Side-chain changes in a nanobody against YoeB

The target was YoeB, a putative mRNA interferase from Bacteroidota, and the binder was a nanobody (VHH). All structures and binding outcomes described here were computed, and none was measured.

Target sequence: MEKYSVIILPEAQKDIRKISKSGDKSSLLKIEKMIVELAFHPYEGTGKPEKLKHNYSGYWSRRINKKDRLVYKVEEEIVTVFVVSALGHYEER

Starting design: QVQLVESGGGLVQPGGSLRLSCAASGFTFSSYFMTWVRQAPGKGPEWIAVISTDGDSDRTDSTKGRFTISRDNAKNTLYLQMTSLKPEDTALYYCAKFDLFSEKDTLPYRGPGTQVTVSS

The predicted pose of the binder on its target:
């Protein structure tokens, strides 16, 4: 029920600007939907939210498109979500 | 100073239609994404729809296509067209200002809301 502050960190803003400049409107709109969802329910919603493992403990991701993920961290103590990146290096090898 | 003022709510019978408006002032409306959210008594907030600066939009599946968000940047006004209203749509509806590139909260401002009551 509680609204989270959502802060998009500088690297994620840079990533989002890249998506905007590429003309990928569907991905940009999906990001916008996700950001609103993070404010109200950060653990569920668009893009199949999943908790990251190993080197990303405590972080979550949601799929934007085939190659890019929105990566964020939920800080419950201060009721804040930090969006840390929006471009992914997706390696299939 | 950012102001968002909603209007157009009221009492309507099931199956009816309403058009909600959100009048914006104190910022460059055309430069910001906008969203509609509703909150029914005793429930958490539910986002309804979001619209980009040039009018591309998305909406929640839960309203099954009955609600359409739009904007008129020349009039600094956001709209929500509601059709086929049901009792479950009864809620306080409010708009919110969206800023992807803020150094602070991306969704810092909302209006006081307009009440929609769907009842016989």
């Amino acid at each position: 029920m509680e609204k989270y502050s959502v802060i998009i960190l500088p690297e994620a803003q840079k990533d989002i600007r890249k998506i905007s400049k590429s003309g990928d409107k569907s991905s940009l709109l999906k990001i916008e939907k996700m950001i609103v969802e993070l404010a109200f329910h950060p653990y569920e919603g668009t893009g199949k939210p999943e908790k990251l493992k190993h080197n990303y403990s405590g972080y979550w991701s949601r799929r934007i498109n085939k190659k890019d993920r929105l990566v964020y961290k939920v800080e419950e103590e201060i009721v804040t979500v930090f969006v840390v990146s929006a471009l992914g290096h997706y390696e299939e090898r | 100073q950012v102001q968002l003022v909603e209007s157009g709510g009221g009492l309507v019978q099931p199956g009816g239609s309403l058009r909600l408006s959100c009048a914006a002032s104190g910022f460059t409306f055309s430069s910001y994404f906008m969203t509609w959210v509703r909150q029914a008594p005793g429930k958490g907030p539910e986002w309804i729809a979001v619209i980009s600066t040039d009018g591309d939009s998305d909406r929640t599946d839960s309203t099954k296509g009955r609600f359409t968000i739009s904007r008129d940047n020349a009039k600094n006004t956001l709209y929500l067209q509601m059709t086929s209203l049901k009792p479950e749509d009864t809620a306080l509806y409010y708009c919110a200002k969206f800023d992807l590139f803020s150094e602070k909260d991306t969704l810092p401002y909302r209006g006081p809301g307009t009440q929609v009551t769907v009842s016989s």

Residues are numbered sequentially along each chain, not by an antibody scheme.

The starting design met the target largely through CDR3, its third binding loop. There, Asp105 and Thr106 hydrogen bonded to a target strand at Val6, Leu100 rested on the target's Ile8, and Phe101 lay against a target helix. The binder's Phe33, Trp47 and Phe98 covered another helical stretch, between the target's Glu32 and Val36. Val37 and Pro45 of the nanobody framework met the target's Phe40, while Asp54 and Asp56 of CDR2 formed salt bridges with the target's Lys25.

1. The first candidate changed Asp105 to His, and its predicted hold on the target was looser than the starting design's. The aspartate had formed a salt bridge with the target's Lys3, packed against its Ser5 and hydrogen bonded to its Val6 backbone. The histidine variant could not be placed reliably, perhaps because a bulkier, mostly neutral ring cannot replace that negative charge.

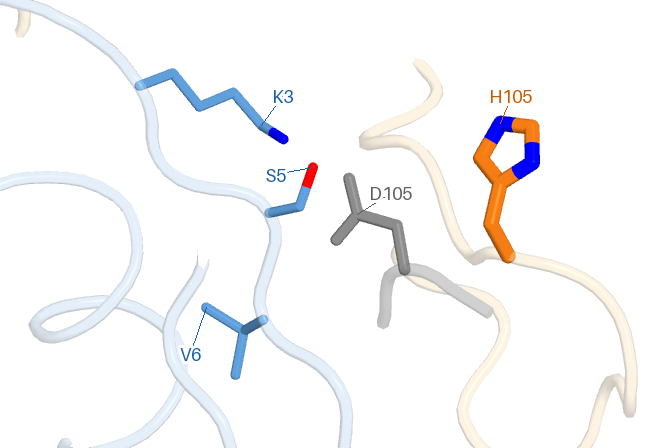
Asp105 to His, laid onto the earlier design's pose, with the old side chain gray, the new one orange and the target's Lys3, Ser5 and Val6 blue. Only one of the repeated predictions is pictured each time, with dashes for its possible hydrogen bonds; the text follows the consensus of the predictions, so the two can differ.

2. Taken on its own, Ser57 to Phe appeared binding-neutral in the model and was not kept. Both residues at this CDR2 position only grazed the target's Leu29, so the ring found little surface to cover. Elsewhere, the binder's Phe101 lost contact with the target's Ile16.

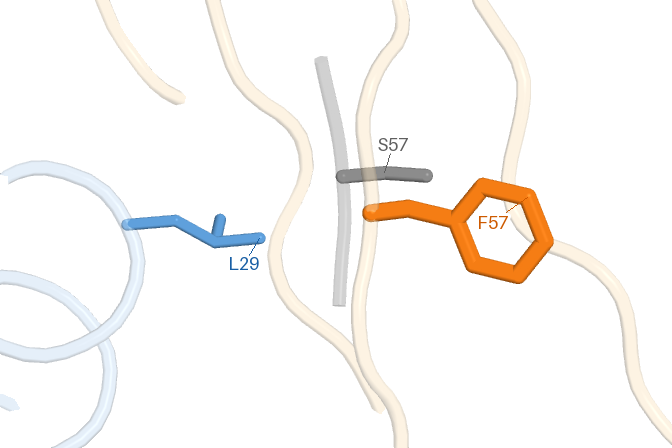
Ser57 to Phe, beside the target's Leu29.

3. With Asp105 changed to Ile, the binder was predicted to bind more loosely, and no dependable pose emerged. An isoleucine side chain can neither pair with the target's Lys3 nor hydrogen bond to its strand. Together with the histidine result, this suggested that the site relied on aspartate's polar contacts.

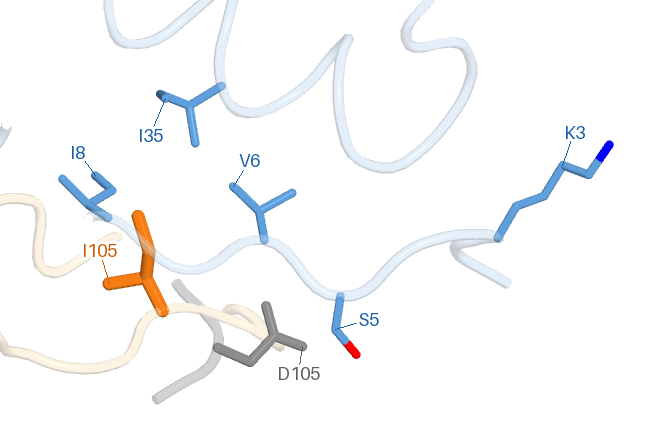
Asp105 to Ile, with the target's Lys3, Ser5, Val6, Ile8 and Ile35.

4. Changing Phe33 to Tyr left the modelled hold neither firmer nor looser than that of the best design so far. This CDR1 ring had touched the target's Glu32, and tyrosine reached its Leu28 and Leu29 as well. The broader contact brought no clear benefit, and phenylalanine stayed.

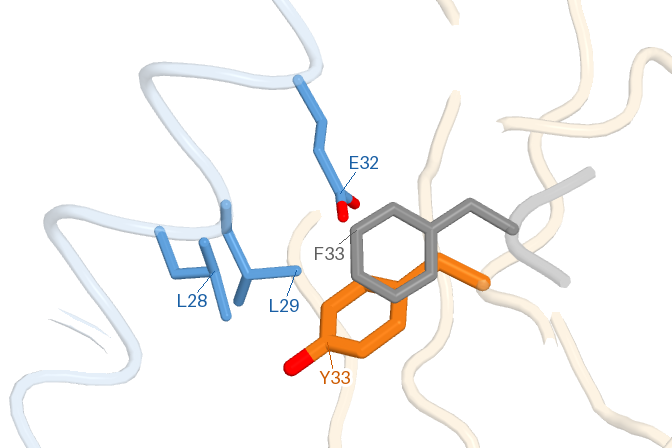
Phe33 to Tyr, with the target's Leu28, Leu29 and Glu32.

5. By itself, Leu107 to Asp was predicted to disfavor binding. This CDR3 leucine had hydrogen bonded through its backbone to the target's Lys3. An acid near a lysine might seem attractive, but the variant's placement was uncertain. Aspartate has the same backbone, so that bond alone did not explain the loss.

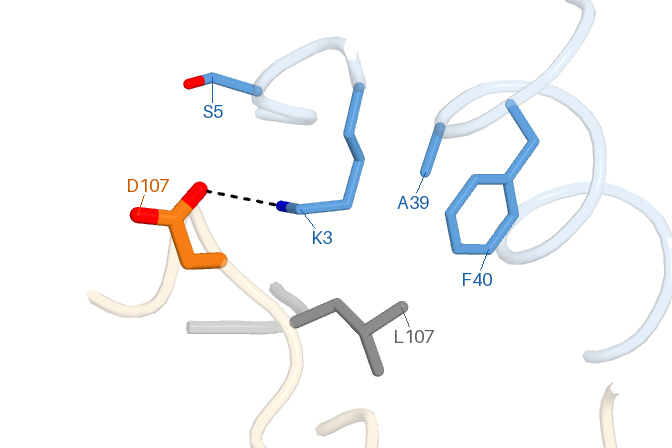
Leu107 to Asp, with the target's Lys3, Ser5, Ala39 and Phe40.

6. The candidate changing Leu100 to Thr bound more loosely in the prediction. Leucine had made a nonpolar contact with the target's Ile8, whereas the threonine variant had no convincing fit. A shorter, more polar side chain probably covered that hydrophobic surface less well.

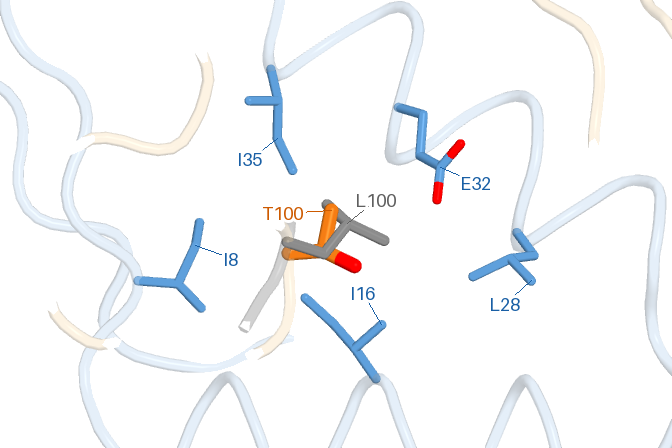
Leu100 to Thr, with the target's Ile8, Ile16, Leu28, Glu32 and Ile35.

7. Against the best design so far, Asp54 to Ala gave about the same predicted hold and was set aside. The salt bridge with the target's Lys25 disappeared, and alanine made no lasting contact. That bridge apparently added little, possibly because the binder's Asp56 could pair with the same lysine.

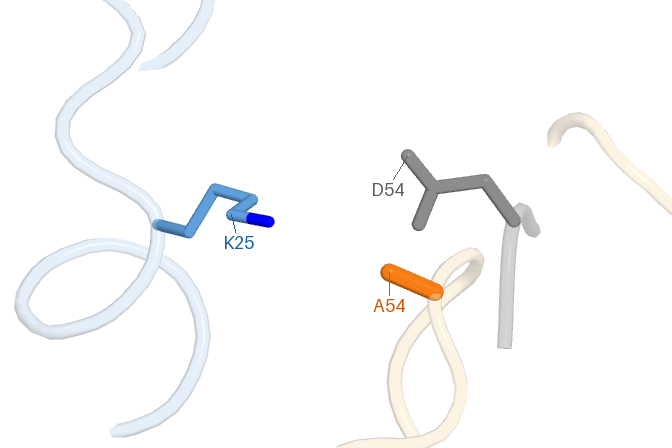
Asp54 to Ala, beside the target's Lys25.

8. Taken alone, Ser102 to Asn appeared to weaken modelled binding. This CDR3 serine had offered a backbone hydrogen bond to the target's Gln13. With asparagine, the model could not settle on a bound arrangement, leaving the cause unclear.

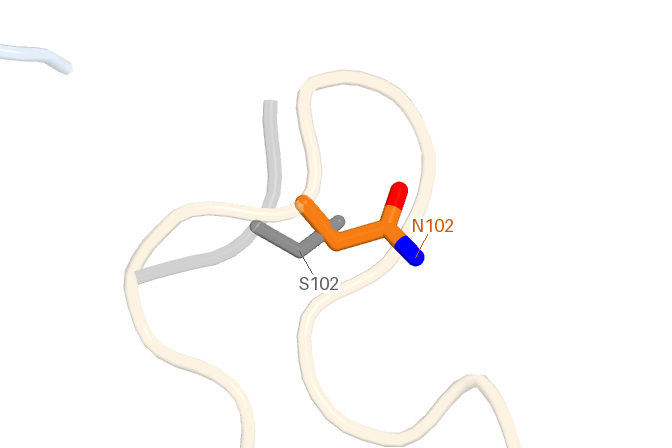
Ser102 to Asn, with no target residue near enough to be drawn.

9. With Ser102 changed to Met, the nanobody was expected to bind more loosely. Again there was no trustworthy pose in which to check the bond to the target's Gln13. Since polar and nonpolar replacements both fell short, serine's small size may have suited the loop.

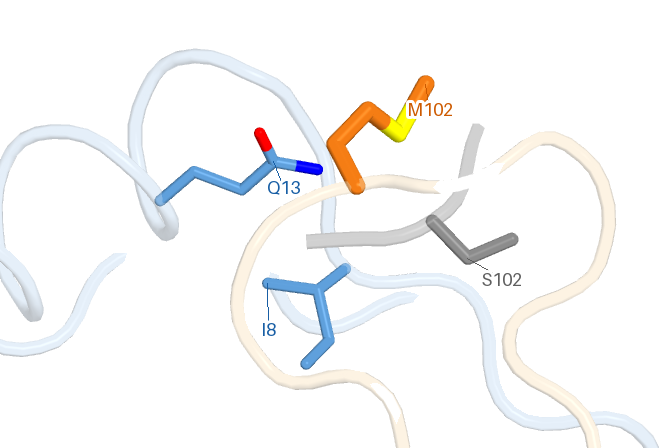
Ser102 to Met, with the target's Ile8 and Gln13.

10. Changing Val50 to Ile made the predicted hold far firmer, and this candidate became the best design so far. In CDR2, valine had only brushed the target's Leu29 and Glu32. Isoleucine, one carbon larger, packed against both and against the target's Lys33 and Val36, probably filling a gap along the helix. The binder's Trp47 gained contact with the target's Phe40 and a hydrogen bond to its His41. The binder's Asp58 also settled against the target's Lys33, although its own neighbor Asp56 lost a salt bridge.

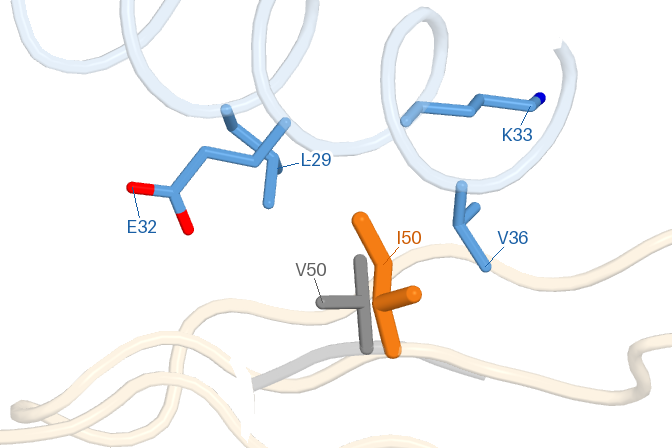
Val50 to Ile, with the target's Leu29, Glu32, Lys33 and Val36.

11. Added to the Ile50 design, Leu100 to Trp was predicted to disfavor binding strongly. Leucine had touched the target's Ile8 and Glu32. Tryptophan kept both contacts, reached the target's Ile16, Ile31 and Ile35, and hydrogen bonded to its Glu32. However, the binder's Trp47 lost its bond to the target's His41, suggesting that the bulky ring shifted the wider fit.

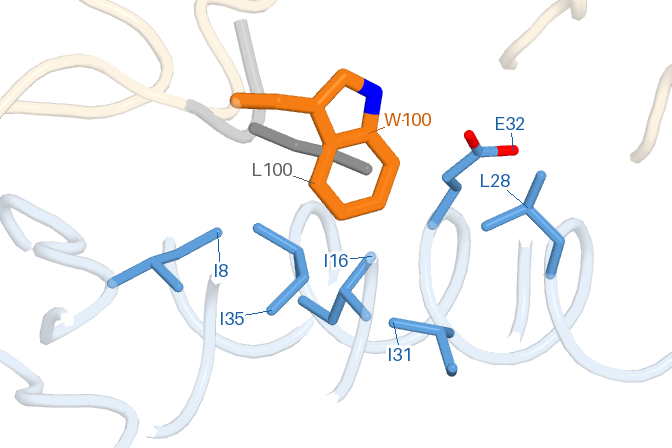
Leu100 to Trp, with the target's Ile8, Ile16, Leu28, Ile31, Glu32 and Ile35.

12. The Ser102 to Leu candidate was computed to bind more loosely than the Ile50 design. The backbone bond to the target's Gln13 survived. The binder's Leu100 replaced its Thr106 against the target's Ile35, and the binder's Leu107 reached the target's Phe40. These shifts did not explain the loss, though it again fitted a preference for a small residue.

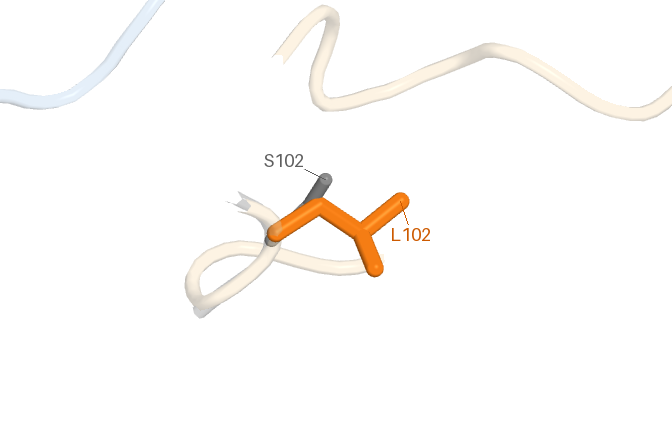
Ser102 to Leu, with no target residue near enough to be drawn.

13. Judged against the best design so far, Phe101 to Pro gave a far looser predicted hold. The ring had spread across the target's Gln13, Ile16 and Arg17, while the proline variant could not be positioned with confidence. Proline removes that broad surface and restricts the backbone, and either effect could have contributed.

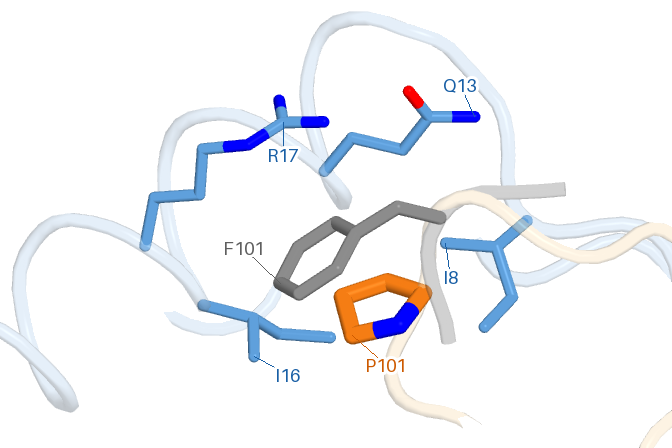
Phe101 to Pro, with the target's Ile8, Gln13, Ile16 and Arg17.

14. On its own, Leu100 to Tyr appeared highly unfavorable to binding in the model. Tyrosine gave up the target's Ile8, packed against its Glu32 and Ile35, and hydrogen bonded to its Glu32 and, through the backbone, its Gln13. Among other shifts, the bond between the binder's Trp47 and the target's His41 vanished, as it had with tryptophan. New hydrogen bonds apparently could not offset an oversized ring.

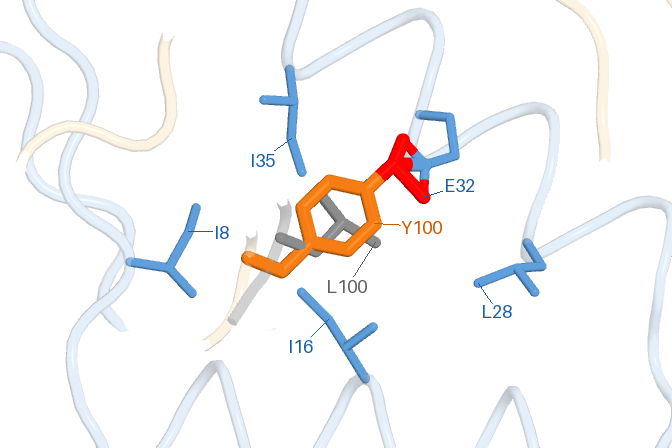
Leu100 to Tyr, with the target's Ile8, Ile16, Leu28, Glu32 and Ile35.

15. With Asp58 changed to Glu, the binder was predicted to bind less tightly. Glutamate preserved the packing and salt bridge with the target's Lys33 and also reached its Leu29, which the binder's Phe33 no longer touched. Since the charge was unchanged, the extra length was the likely problem.

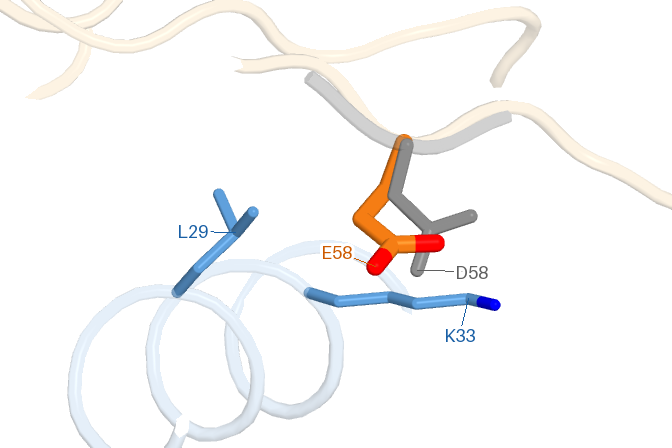
Asp58 to Glu, with the target's Leu29 and Lys33.

16. Changing Phe101 to Leu left the modelled hold far looser than the Ile50 design's. Where phenylalanine had rested on the target's Gln13, Ile16 and Arg17, leucine only skimmed Gln13 and Arg17. Hydrophobicity alone seemed insufficient, and both replacements pointed to a need for the ring's reach and flat face.

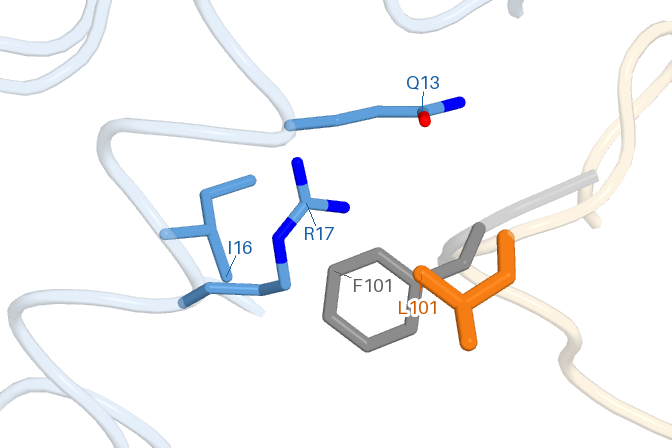
Phe101 to Leu, with the target's Gln13, Ile16 and Arg17.

17. As a single change, Phe33 to Pro was predicted to favor binding, and it was carried forward with Ile50. Phenylalanine had by then touched the target's Leu28, Leu29 and Glu32, whereas proline met only Glu32. The binder's Thr35 and Leu100 gained contacts with the target's Val36 and Ile35, respectively. Meanwhile, the binder's Ile50 and Leu100 left the target's Glu32, and the binder's Thr106 left the target's Ile35. A compact, rigid residue may have let the loops sit more comfortably on the helix.

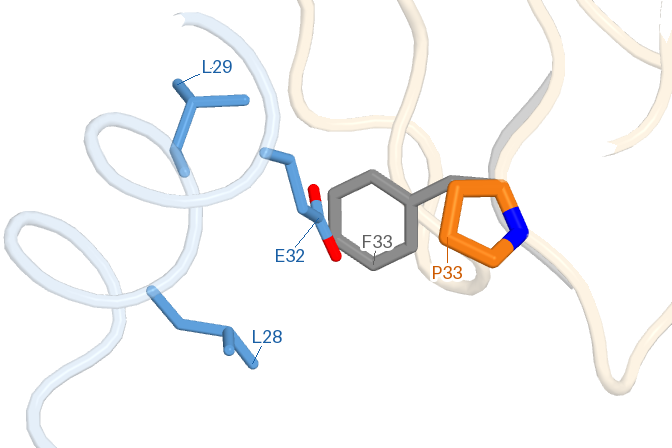
Phe33 to Pro, with the target's Leu28, Leu29 and Glu32.

18. The Ser57 to Glu candidate was expected to bind much like the best design so far and was not kept. Like serine, glutamate scarcely reached the target's Leu29. Nearby packing shifted, and the binder's Thr35 and Leu100 lost their newly gained contacts, so those alone probably did not explain proline's benefit.

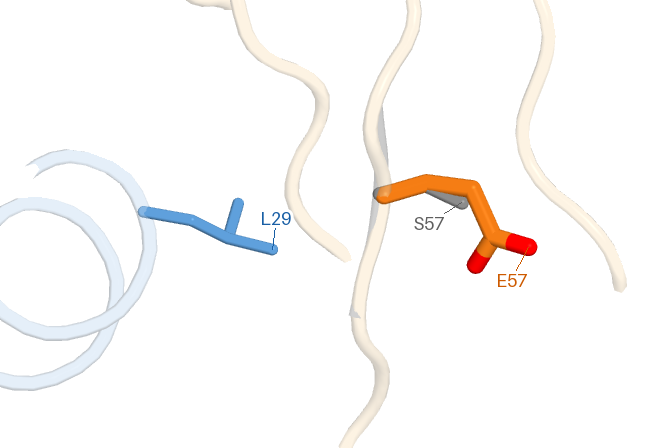
Ser57 to Glu, beside the target's Leu29.

19. Changing Pro33 to Arg made the predicted hold far looser, so proline stayed. Arginine kept the packing against the target's Glu32 and added a salt bridge to it. The binder's Ile50 traded the target's Leu29 for Glu32, and the binder's Thr106 regained the target's Ile35. Confining a long, charged side chain may have cost more than the bridge returned.

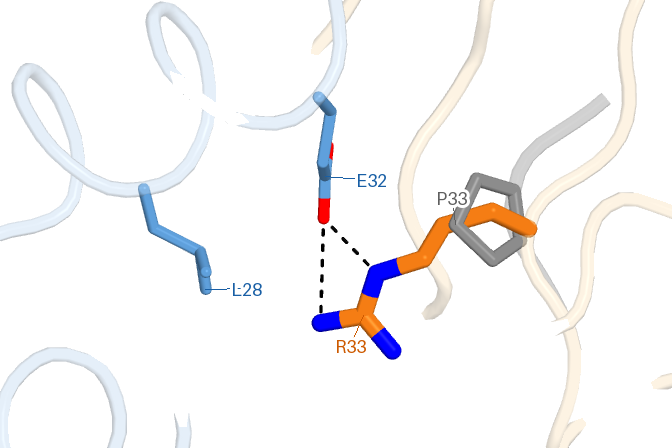
Pro33 to Arg, with the target's Leu28 and Glu32.

The best design overall carried Val50 to Ile and Phe33 to Pro. It was predicted to bind far better than the starting design, and its interface was modelled with confidence.

Final design: QVQLVESGGGLVQPGGSLRLSCAASGFTFSSYPMTWVRQAPGKGPEWIAIISTDGDSDRTDSTKGRFTISRDNAKNTLYLQMTSLKPEDTALYYCAKFDLFSEKDTLPYRGPGTQVTVSS

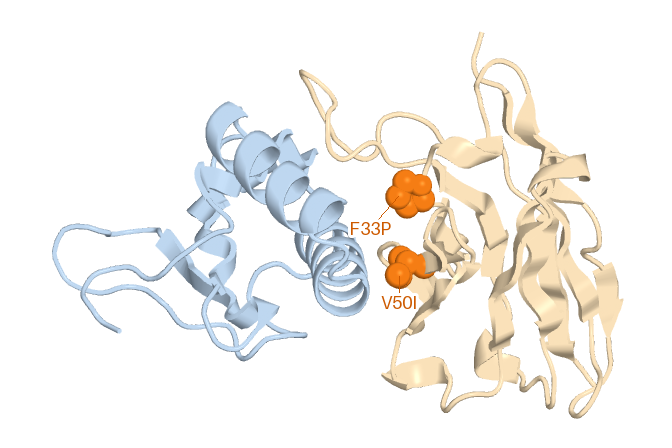
The whole final complex, with the target pale blue, the binder pale orange and the changed side chains, Pro33 and Ile50, as orange spheres.

Against this target, the predictions favored a close nonpolar fit along the helix bearing Leu29 to Phe40. On the binder, that meant isoleucine at position 50 and compact proline at 33, alongside the unchanged framework residues Val37, Pro45 and Trp47. The short acid Asp58 suited the target's Lys33. In CDR3, they favored a medium-sized aliphatic leucine at 100, an aromatic phenylalanine at 101, a small serine at 102 and leucine over an acid at 107. Aspartate at 105 paired with the target's Lys3 and joined the binder's Thr106 in bonding to the target strand.

Binder positions 54 and 57 were indifferent to the changes tried. The predictions argued against large rings or a short polar residue at 100, losing the ring at 101 or the acid at 105, enlarging 58 or 102, and placing arginine at 33. Side chains of the right size and shape seemed to matter more than added contacts, even hydrogen bonds and salt bridges.